The target is a bacterial AraC family transcriptional regulator.

Target sequence: MSAELLIAERFALDDLSFVEMVVWQLEAPVAGCEHALKYRLAYVIEGRCVVRYDNEAGKGDHRHIGGREMQYTFRSLDALQIDFWSDVSEREARK

Starting nanobody, the binder (numbered sequentially, not by an antibody scheme): QVQLVESGGGLVQAGDSLRVSCAGSGFTVLPIRMGWFRQAPGKEREFVASIDILGNTDYADSVRGRFTISRDNAESMMYLQMNSLKPEDTAVYYCAATLPIIRDPSSPENYKYWGQGTQVTVSS

Here is the predicted structure of the unmutated complex.
């Protein structure tokens, strides 16, 4: 029944934006998932969450880009981090 | 426990090429940036090259066009291909990594993890 915190980081990108990454290792699969990594990765600009990857709501793995929610295919913790940073980098280029 | 181990150093002649490698282990969070630094006897450790998690690179002016940095996140490896080597490239080469985002990849105090170094010697 215990969970282990693997990642808890917050990085400022500039005065108006930051990234937050939280990942837990559970002893059992996350509700709605086939794996045991519970996560929330967020990119925030001026108080508004622009990119989010999470699986905390019992809906399985999903990502949010702007106001659009989409299913996400989880592969690994490494792939999750790379996929998230790729979306963040794309949005940073549009600022 | 995070560890970085360099390999591939050695003795070569000016004009030769050499590839040094850095093997990482123990990373739960992928390092946002990895880099190579070098230190010649009697000199301060200096920046050589860096690469971020998405593959964006930075190089010191003294090596630009001759050295190429790359990383393989799946294998936890970073490489430095050194072409057209010169005697002034002689140094101990250190790999370094950091988990948080940093603004100045050329500053060694921004890197949390360091290897023990590998000697590269270029004879004339």
């Amino acid at each position: 029944m215990s969970a282990e915190l693997l990642i808890a980081e917050r990085f400022a990108l500039d005065d108006l934006s930051f990234v937050e990454m939280v990942v837990w290792q559970l002893e059992a699969p996350v509700a709605g998932c086939e794996h045991a990594l519970k996560y929330r990765l967020a990119y925030v600009i001026e108080g508004r969450c622009v990119v989010r990857y999470d699986n905390e709501a019992g809906k399985g793995d999903h990502r949010h880009i702007g106001g659009r929610e989409m299913q996400y295919t989880f592969r690994s913790l490494d792939a999750l981090q790379i996929d998230f940073w790729s979306d963040v980098s794309e949005r940073e280029a549009r600022k | 426990q995070v560890q970085l181990v360099e390999s591939g150093g050695g003795l070569v002649q000016a004009g030769d090429s050499l590839r040094v490698s850095c093997a990482g282990s123990g990373f739960t969070v992928l390092p946002i940036r990895m880099g190579w630094f070098r230190q010649a006897p009697g000199k301060e450790r200096e920046f050589v090259a860096s690469i971020d998690i998405l593959g964006n690179t930075d190089y010191a002016d003294s090596v630009r066009g001759r050295f190429t940095i790359s990383r393989d996140n799946a294998e936890s490896m970073m490489y430095l291909q050194m072409n057209s080597l010169k005697p002034e490239d002689t140094a101990v080469y250190y790999c370094a990594a950091t988990l948080p985002i940093i603004r100045d990849p050329s500053s060694p105090e921004n890197y949390k993890y360091w290897g023990q170094g590998t000697q590269v010697t270029v004879s004339s």

All structures and binding effects described here come from computational prediction, not from experiments.

## Candidate 1: P100W

Q: The binder's Pro100, in CDR3, rests against the target's Phe11. What happens with a large aromatic tryptophan there?

A: P100W is predicted to destabilize the complex, so the starting design remains the parent, the design that each candidate is built on and compared with. No reliable binding pose emerges. Tryptophan may be too bulky, or the loop may need proline's rigidity.

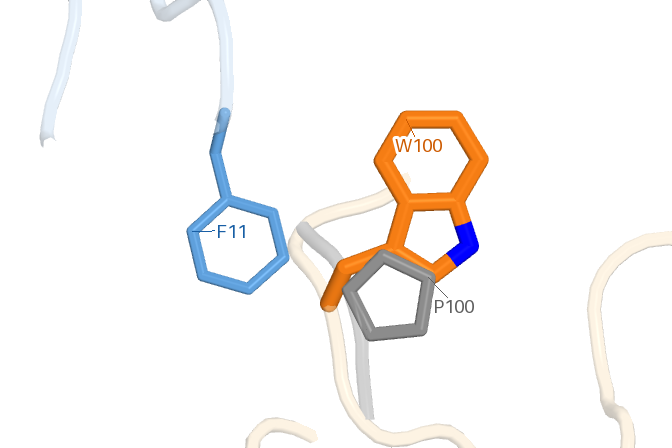
P100W overlaid on the parent's pose near Phe11, with the old side chain gray, the new one orange and target residues blue. Only one of the repeated predictions is pictured each time, with dashes for its possible hydrogen bonds; the text follows the consensus of the predictions, so the two can differ.

## Candidate 2: I101R

Q: Ile101 in CDR3 touches the target's Phe11, Leu13 and Trp85. How does a positively charged arginine fare among these hydrophobic neighbours?

A: It outperforms the parent in silico, and I101R is carried forward. Arg101 keeps the Leu13 contact, gives up the other two and forms a salt bridge with the target's Glu92. Its long stem probably preserves some packing while its tip reaches the opposite charge.

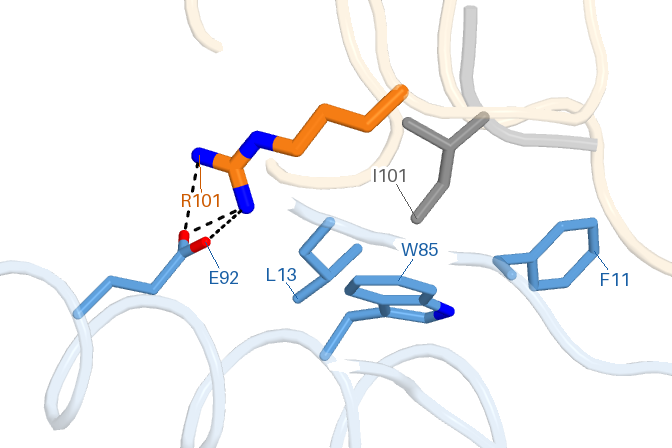
I101R with the target's Phe11, Leu13, Trp85 and Glu92.

## Candidate 3: L30S

Q: Leu30 in CDR1 lies against the target's Asp78, Gln81 and Ile82, and its backbone hydrogen-bonds to Gln81. What does a small, polar serine do here?

A: Predicted binding is far weaker, and the parent stays. The model cannot place this binder with confidence. Serine could offer the same backbone bond, so the likely loss is leucine's packing against the helix.

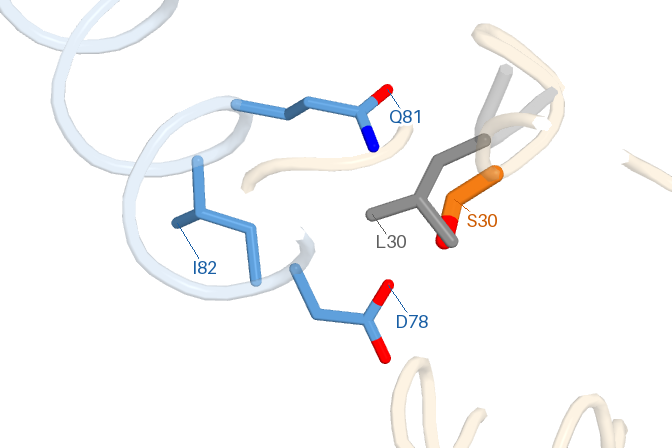
L30S overlaid on the parent's pose, with the target's Asp78, Gln81 and Ile82.

## Candidate 4: L54A

Q: Leu54 in CDR2 contacts the target's Trp85 and Ser86. What follows from trimming it to alanine?

A: The candidate underperforms in silico and is dropped. Its pose is uncertain, perhaps because a lone methyl group cannot cover the surface that leucine does.

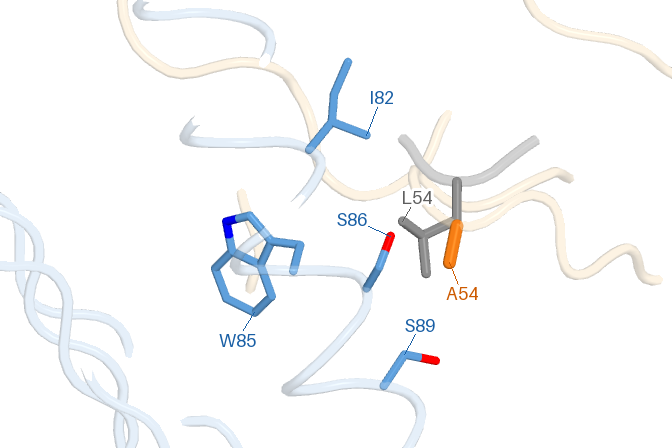
L54A with the target's Ile82, Trp85, Ser86 and Ser89.

## Candidate 5: I32V

Q: Ile32 in CDR1 leans on the target's Trp85. Does valine, one carbon smaller, change anything?

A: I32V is predicted to stabilize the complex and joins I101R in the parent. Val32 still touches Trp85, and the binder's Arg101 now does too. The smaller side chain may let the two loops settle more closely around the tryptophan.

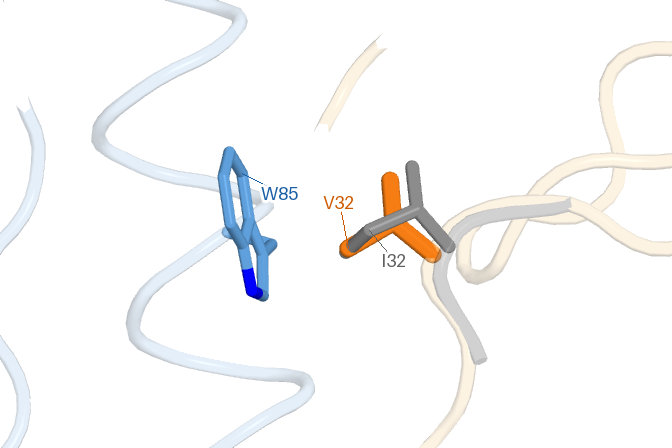
I32V with the target's Trp85.

## Candidate 6: P100Q

Q: What if the binder's Pro100, against the target's Phe11, becomes a flexible, polar glutamine?

A: Predicted binding weakens, so proline stays. Gln100 still meets Phe11, but over in CDR1, Thr28 loses its contact with the target's Ile7 and its backbone hydrogen bond to Gln81. Proline may hold CDR3 in a shape that seats the whole binder.

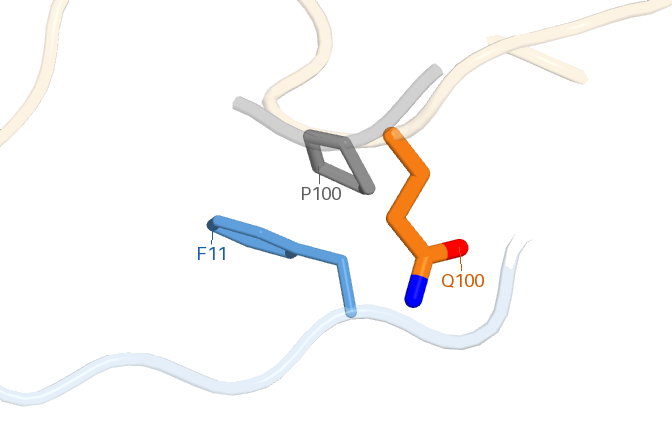
P100Q with the target's Phe11.

## Candidate 7: I53M

Q: Ile53 in CDR2 sits against the target's Ile82 and Trp85. How does methionine, also hydrophobic but unbranched, compare?

A: It underperforms the parent in silico and is set aside. Met53 reaches both residues, but the binder's neighbouring Leu54 loses Trp85. Shape seems to matter here as well as hydrophobicity.

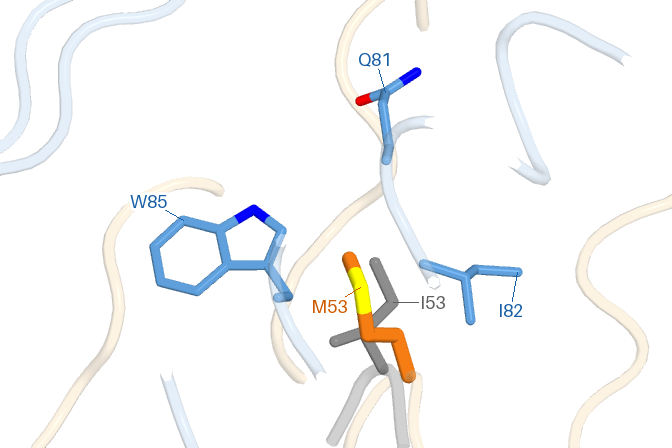
I53M with the target's Gln81, Ile82 and Trp85.

## Candidate 8: L30I/L99I

Q: The binder's Leu30 touches the target's Asp78, Gln81 and Ile82, while Leu99 in CDR3 touches Phe11. What if both become isoleucine, an isomer of leucine?

A: The pair is predicted to destabilize the complex, and neither is kept. Ile99 retains Phe11, and Ile30 retains Asp78, Gln81 and the backbone bond but loses Ile82. The binder's Thr28 also leaves the target's Leu6 and Ile7. Branching nearer the backbone may spoil the fit, though neither mutation can be singled out.

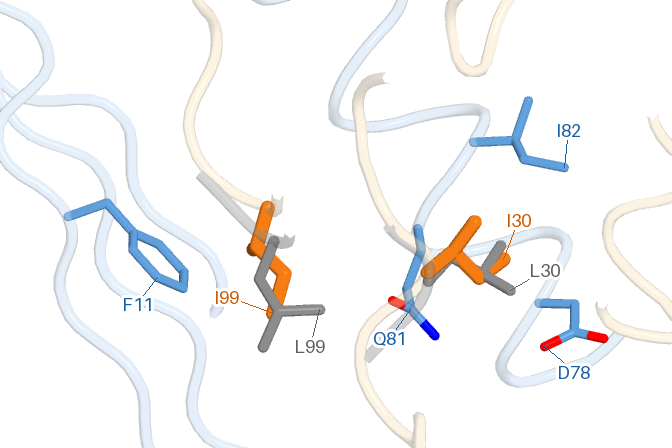
L30I/L99I with the target's Phe11, Asp78, Gln81 and Ile82.

## Candidate 9: L54F

Q: The binder's Leu54 meets the target's Trp85 and Ser86. What does a larger, aromatic phenylalanine bring?

A: Much weaker predicted binding, so leucine stays. The pose shifts, with Phe54 touching Trp85, Val88, Ser89 and Glu92, and the binder's Val32 gaining Phe11. Meanwhile its Thr28, Leu30 and Ile53 lose the target's Leu6, Asp78 and Ile82, respectively. The ring apparently finds room at the expense of other contacts. Together with L54A, this suggests a medium-sized side chain fits best.

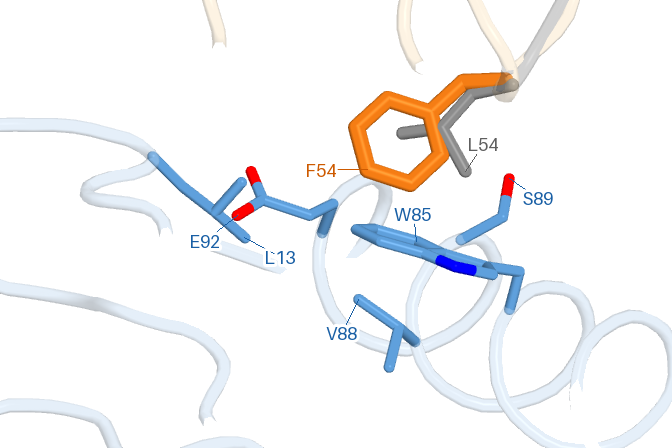
L54F with the parent overlaid on the new pose, showing the target's Leu13, Trp85, Val88, Ser89 and Glu92.

## Candidate 10: T28V/R103I

Q: Thr28 in CDR1 contacts the target's Leu6 and Ile7 and makes a backbone hydrogen bond to Gln81. Arg103 in CDR3 only grazes the target's Leu13 and Asp14. What if they become valine and isoleucine?

A: Predicted binding is essentially unchanged, and the parent is retained. Val28 keeps Ile7 and the hydrogen bond but not Leu6, and Ile103 makes no lasting contact. The binder's Val32 trades Trp85 for Phe11, and Leu54 gains Ser89 and Glu92, while Leu30 loses Asp78 and Ile53 loses Ile82. These gains and losses may roughly cancel.

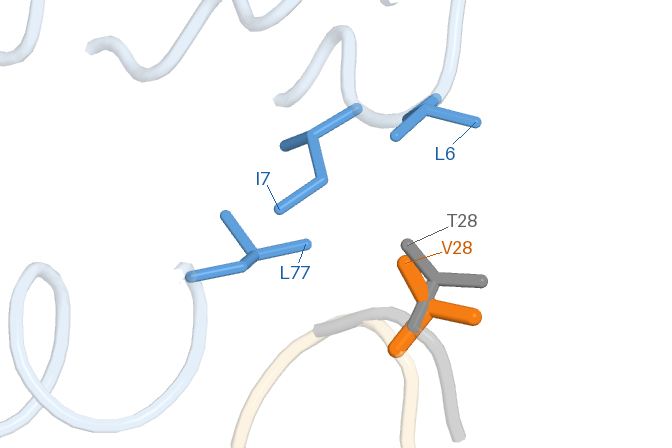
T28V with the target's Leu6, Ile7 and Leu77.

## Candidate 11: I53P

Q: What does proline do in place of the binder's Ile53, which contacts the target's Ile82 and Trp85?

A: It underperforms by a wide margin in silico and is discarded. No dependable pose is found. Proline has less reach and restricts the backbone, so it may both remove packing and distort CDR2.

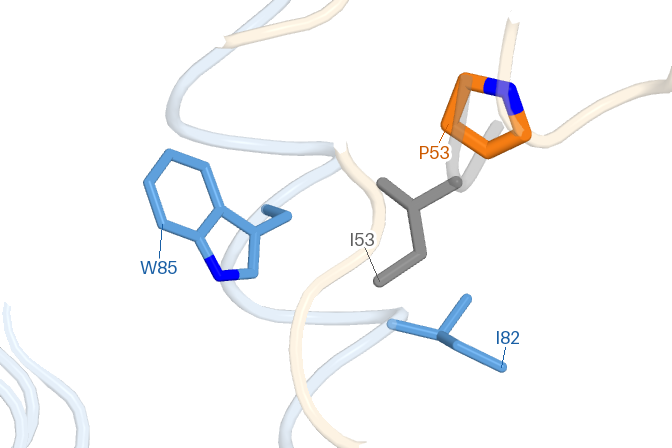
I53P with the target's Ile82 and Trp85.

## Candidate 12: I53V

Q: Valine keeps isoleucine's branching in a shorter side chain. How does it fare replacing the binder's Ile53 against the target's Ile82 and Trp85?

A: Predicted binding is weaker, and Ile53 remains. Val53 holds Trp85 but loses Ile82, and a new contact between the binder's Val29 and the target's Glu9 evidently does not compensate. Isoleucine's extra carbon probably helps it reach Ile82.

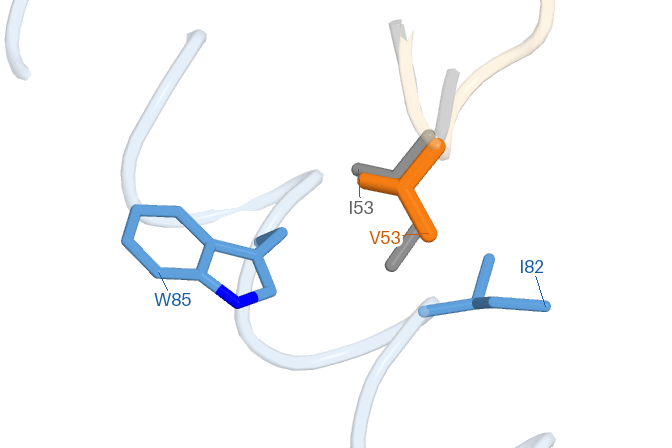
I53V with the target's Ile82 and Trp85.

## Candidate 13: I53E

Q: What if the binder's Ile53, beside the target's Ile82 and Trp85, becomes a negatively charged glutamate?

A: I53E is predicted to destabilize the complex severely and is not kept. The binder's placement becomes uncertain. A carboxylate between these nonpolar residues would likely shed water without gaining a partner charge.

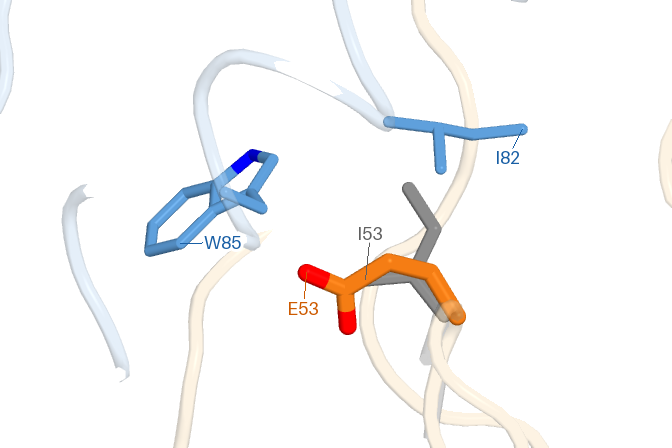
I53E overlaid on the parent's pose, with the target's Ile82 and Trp85.

## Candidate 14: R101S

Q: The binder's Arg101 lies along the target's Trp85 and pairs with Glu92. What happens with a short, neutral serine?

A: The candidate underperforms in silico, so arginine stays. Ser101 only brushes Trp85, the salt bridge is gone, and the binder's Thr28 loses Leu6, Ile7 and its bond to Gln81. Since isoleucine also trails arginine, reach and positive charge both seem useful here.

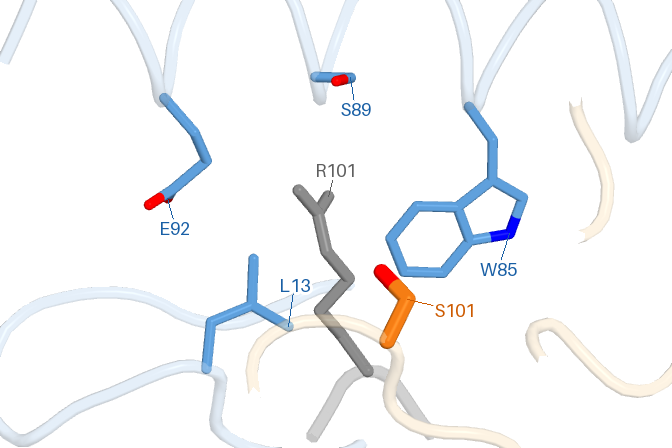
R101S with the target's Leu13, Trp85, Ser89 and Glu92.

## Candidate 15: P100S

Q: How does a compact serine compare with the binder's Pro100 next to the target's Phe11?

A: Predicted binding is weaker, leaving the parent in place. Ser100 touches Phe11, yet the binder's Thr28 loses Leu6, Ile7 and the Gln81 hydrogen bond. Large, medium and small replacements all fall short, which points to proline's backbone constraint more than its size.

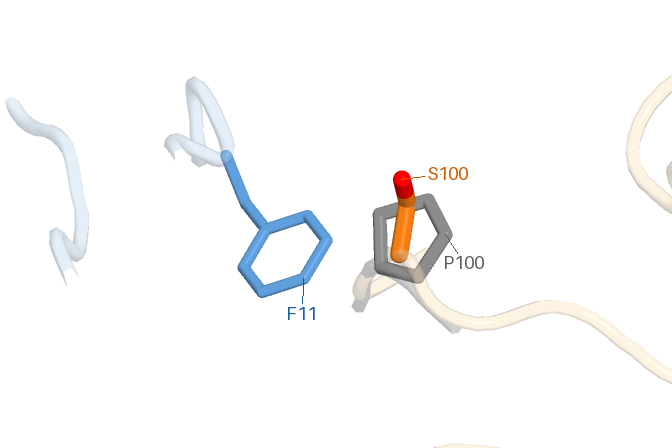
P100S with the target's Phe11.

## Candidate 16: L30A

Q: The binder's Leu30 covers the target's Asp78, Gln81 and Ile82. What about alanine, which is small but nonpolar?

A: L30A is predicted to destabilize the complex greatly and is dropped. As with serine, the model finds no trustworthy pose. The shared problem is probably the loss of leucine's bulk, more than polarity.

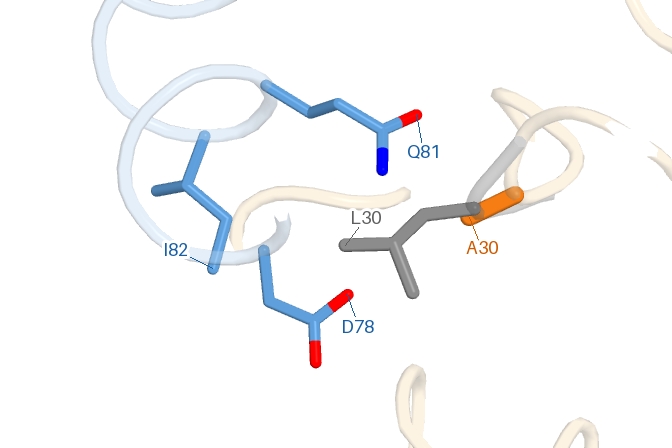
L30A with the target's Asp78, Gln81 and Ile82.

## Candidate 17: T98V/P105V

Q: Thr98 and Pro105 in the binder's CDR3 make no consistent contact with the target. What happens when both become valine?

A: Predicted binding is stronger, and this candidate becomes the parent. Neither valine settles against the target, so direct contacts do not explain the gain. A change in loop shape is possible, but the two mutations' contributions cannot be separated.

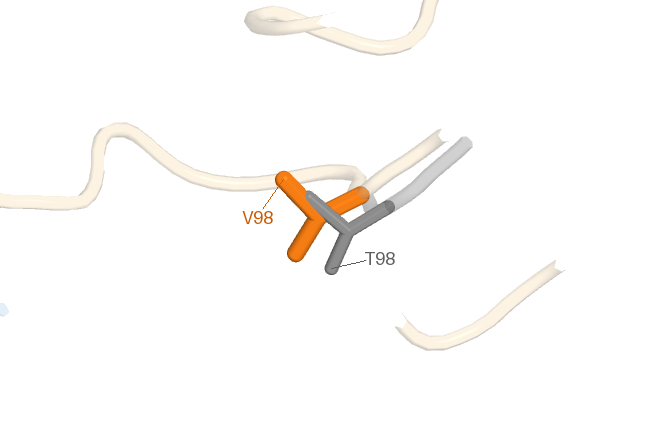
T98V, with no target residue near enough to be drawn.

## What the predictions favor

The best design carries I32V/T98V/I101R/P105V. It far outperforms the starting nanobody in silico, and its interface is modelled with confidence.

Final sequence: QVQLVESGGGLVQAGDSLRVSCAGSGFTVLPVRMGWFRQAPGKEREFVASIDILGNTDYADSVRGRFTISRDNAESMMYLQMNSLKPEDTAVYYCAAVLPRIRDVSSPENYKYWGQGTQVTVSS

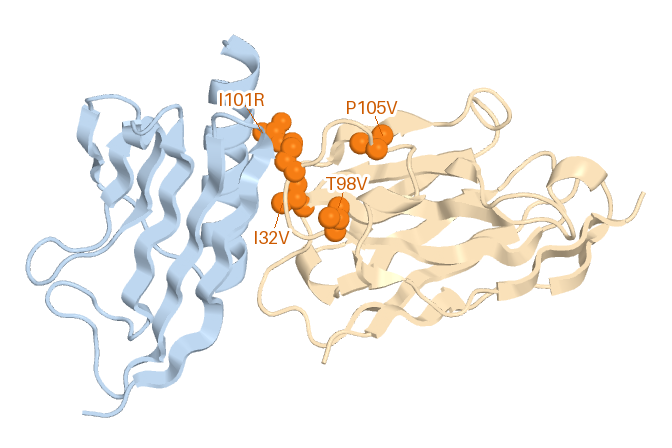
The final complex, with the target pale blue, the binder pale orange and side chains that differ from the start as orange spheres.

Along the target's helical surface, the predictions favor closely sized aliphatic side chains on the binder. Leu30 covers Asp78, Gln81 and Ile82, Val32 meets Trp85, Ile53 meets Ile82 alongside framework Asn73, and Leu54 meets Ser86. Position 101 does best with a long, positive arginine, which in the final model touches the target's Ser89 and pairs with Glu92.

On the target's strands, the binder's Thr28 contacts Leu6 and Ile7, Val29 contacts Ile7, and Leu99 and a rigid Pro100 rest on Phe11. The backbones of binder residues 28 and 30 hydrogen-bond to the target's Gln81, and several candidates with weaker predicted binding lose Thr28's contacts.

The predictions disfavor small residues at binder positions 30, 54 and 101, phenylalanine at 54, and every tested replacement of Pro100 or Ile53, especially proline or glutamate at 53. Keeping a contact is not enough if the new side chain unseats the rest of the interface.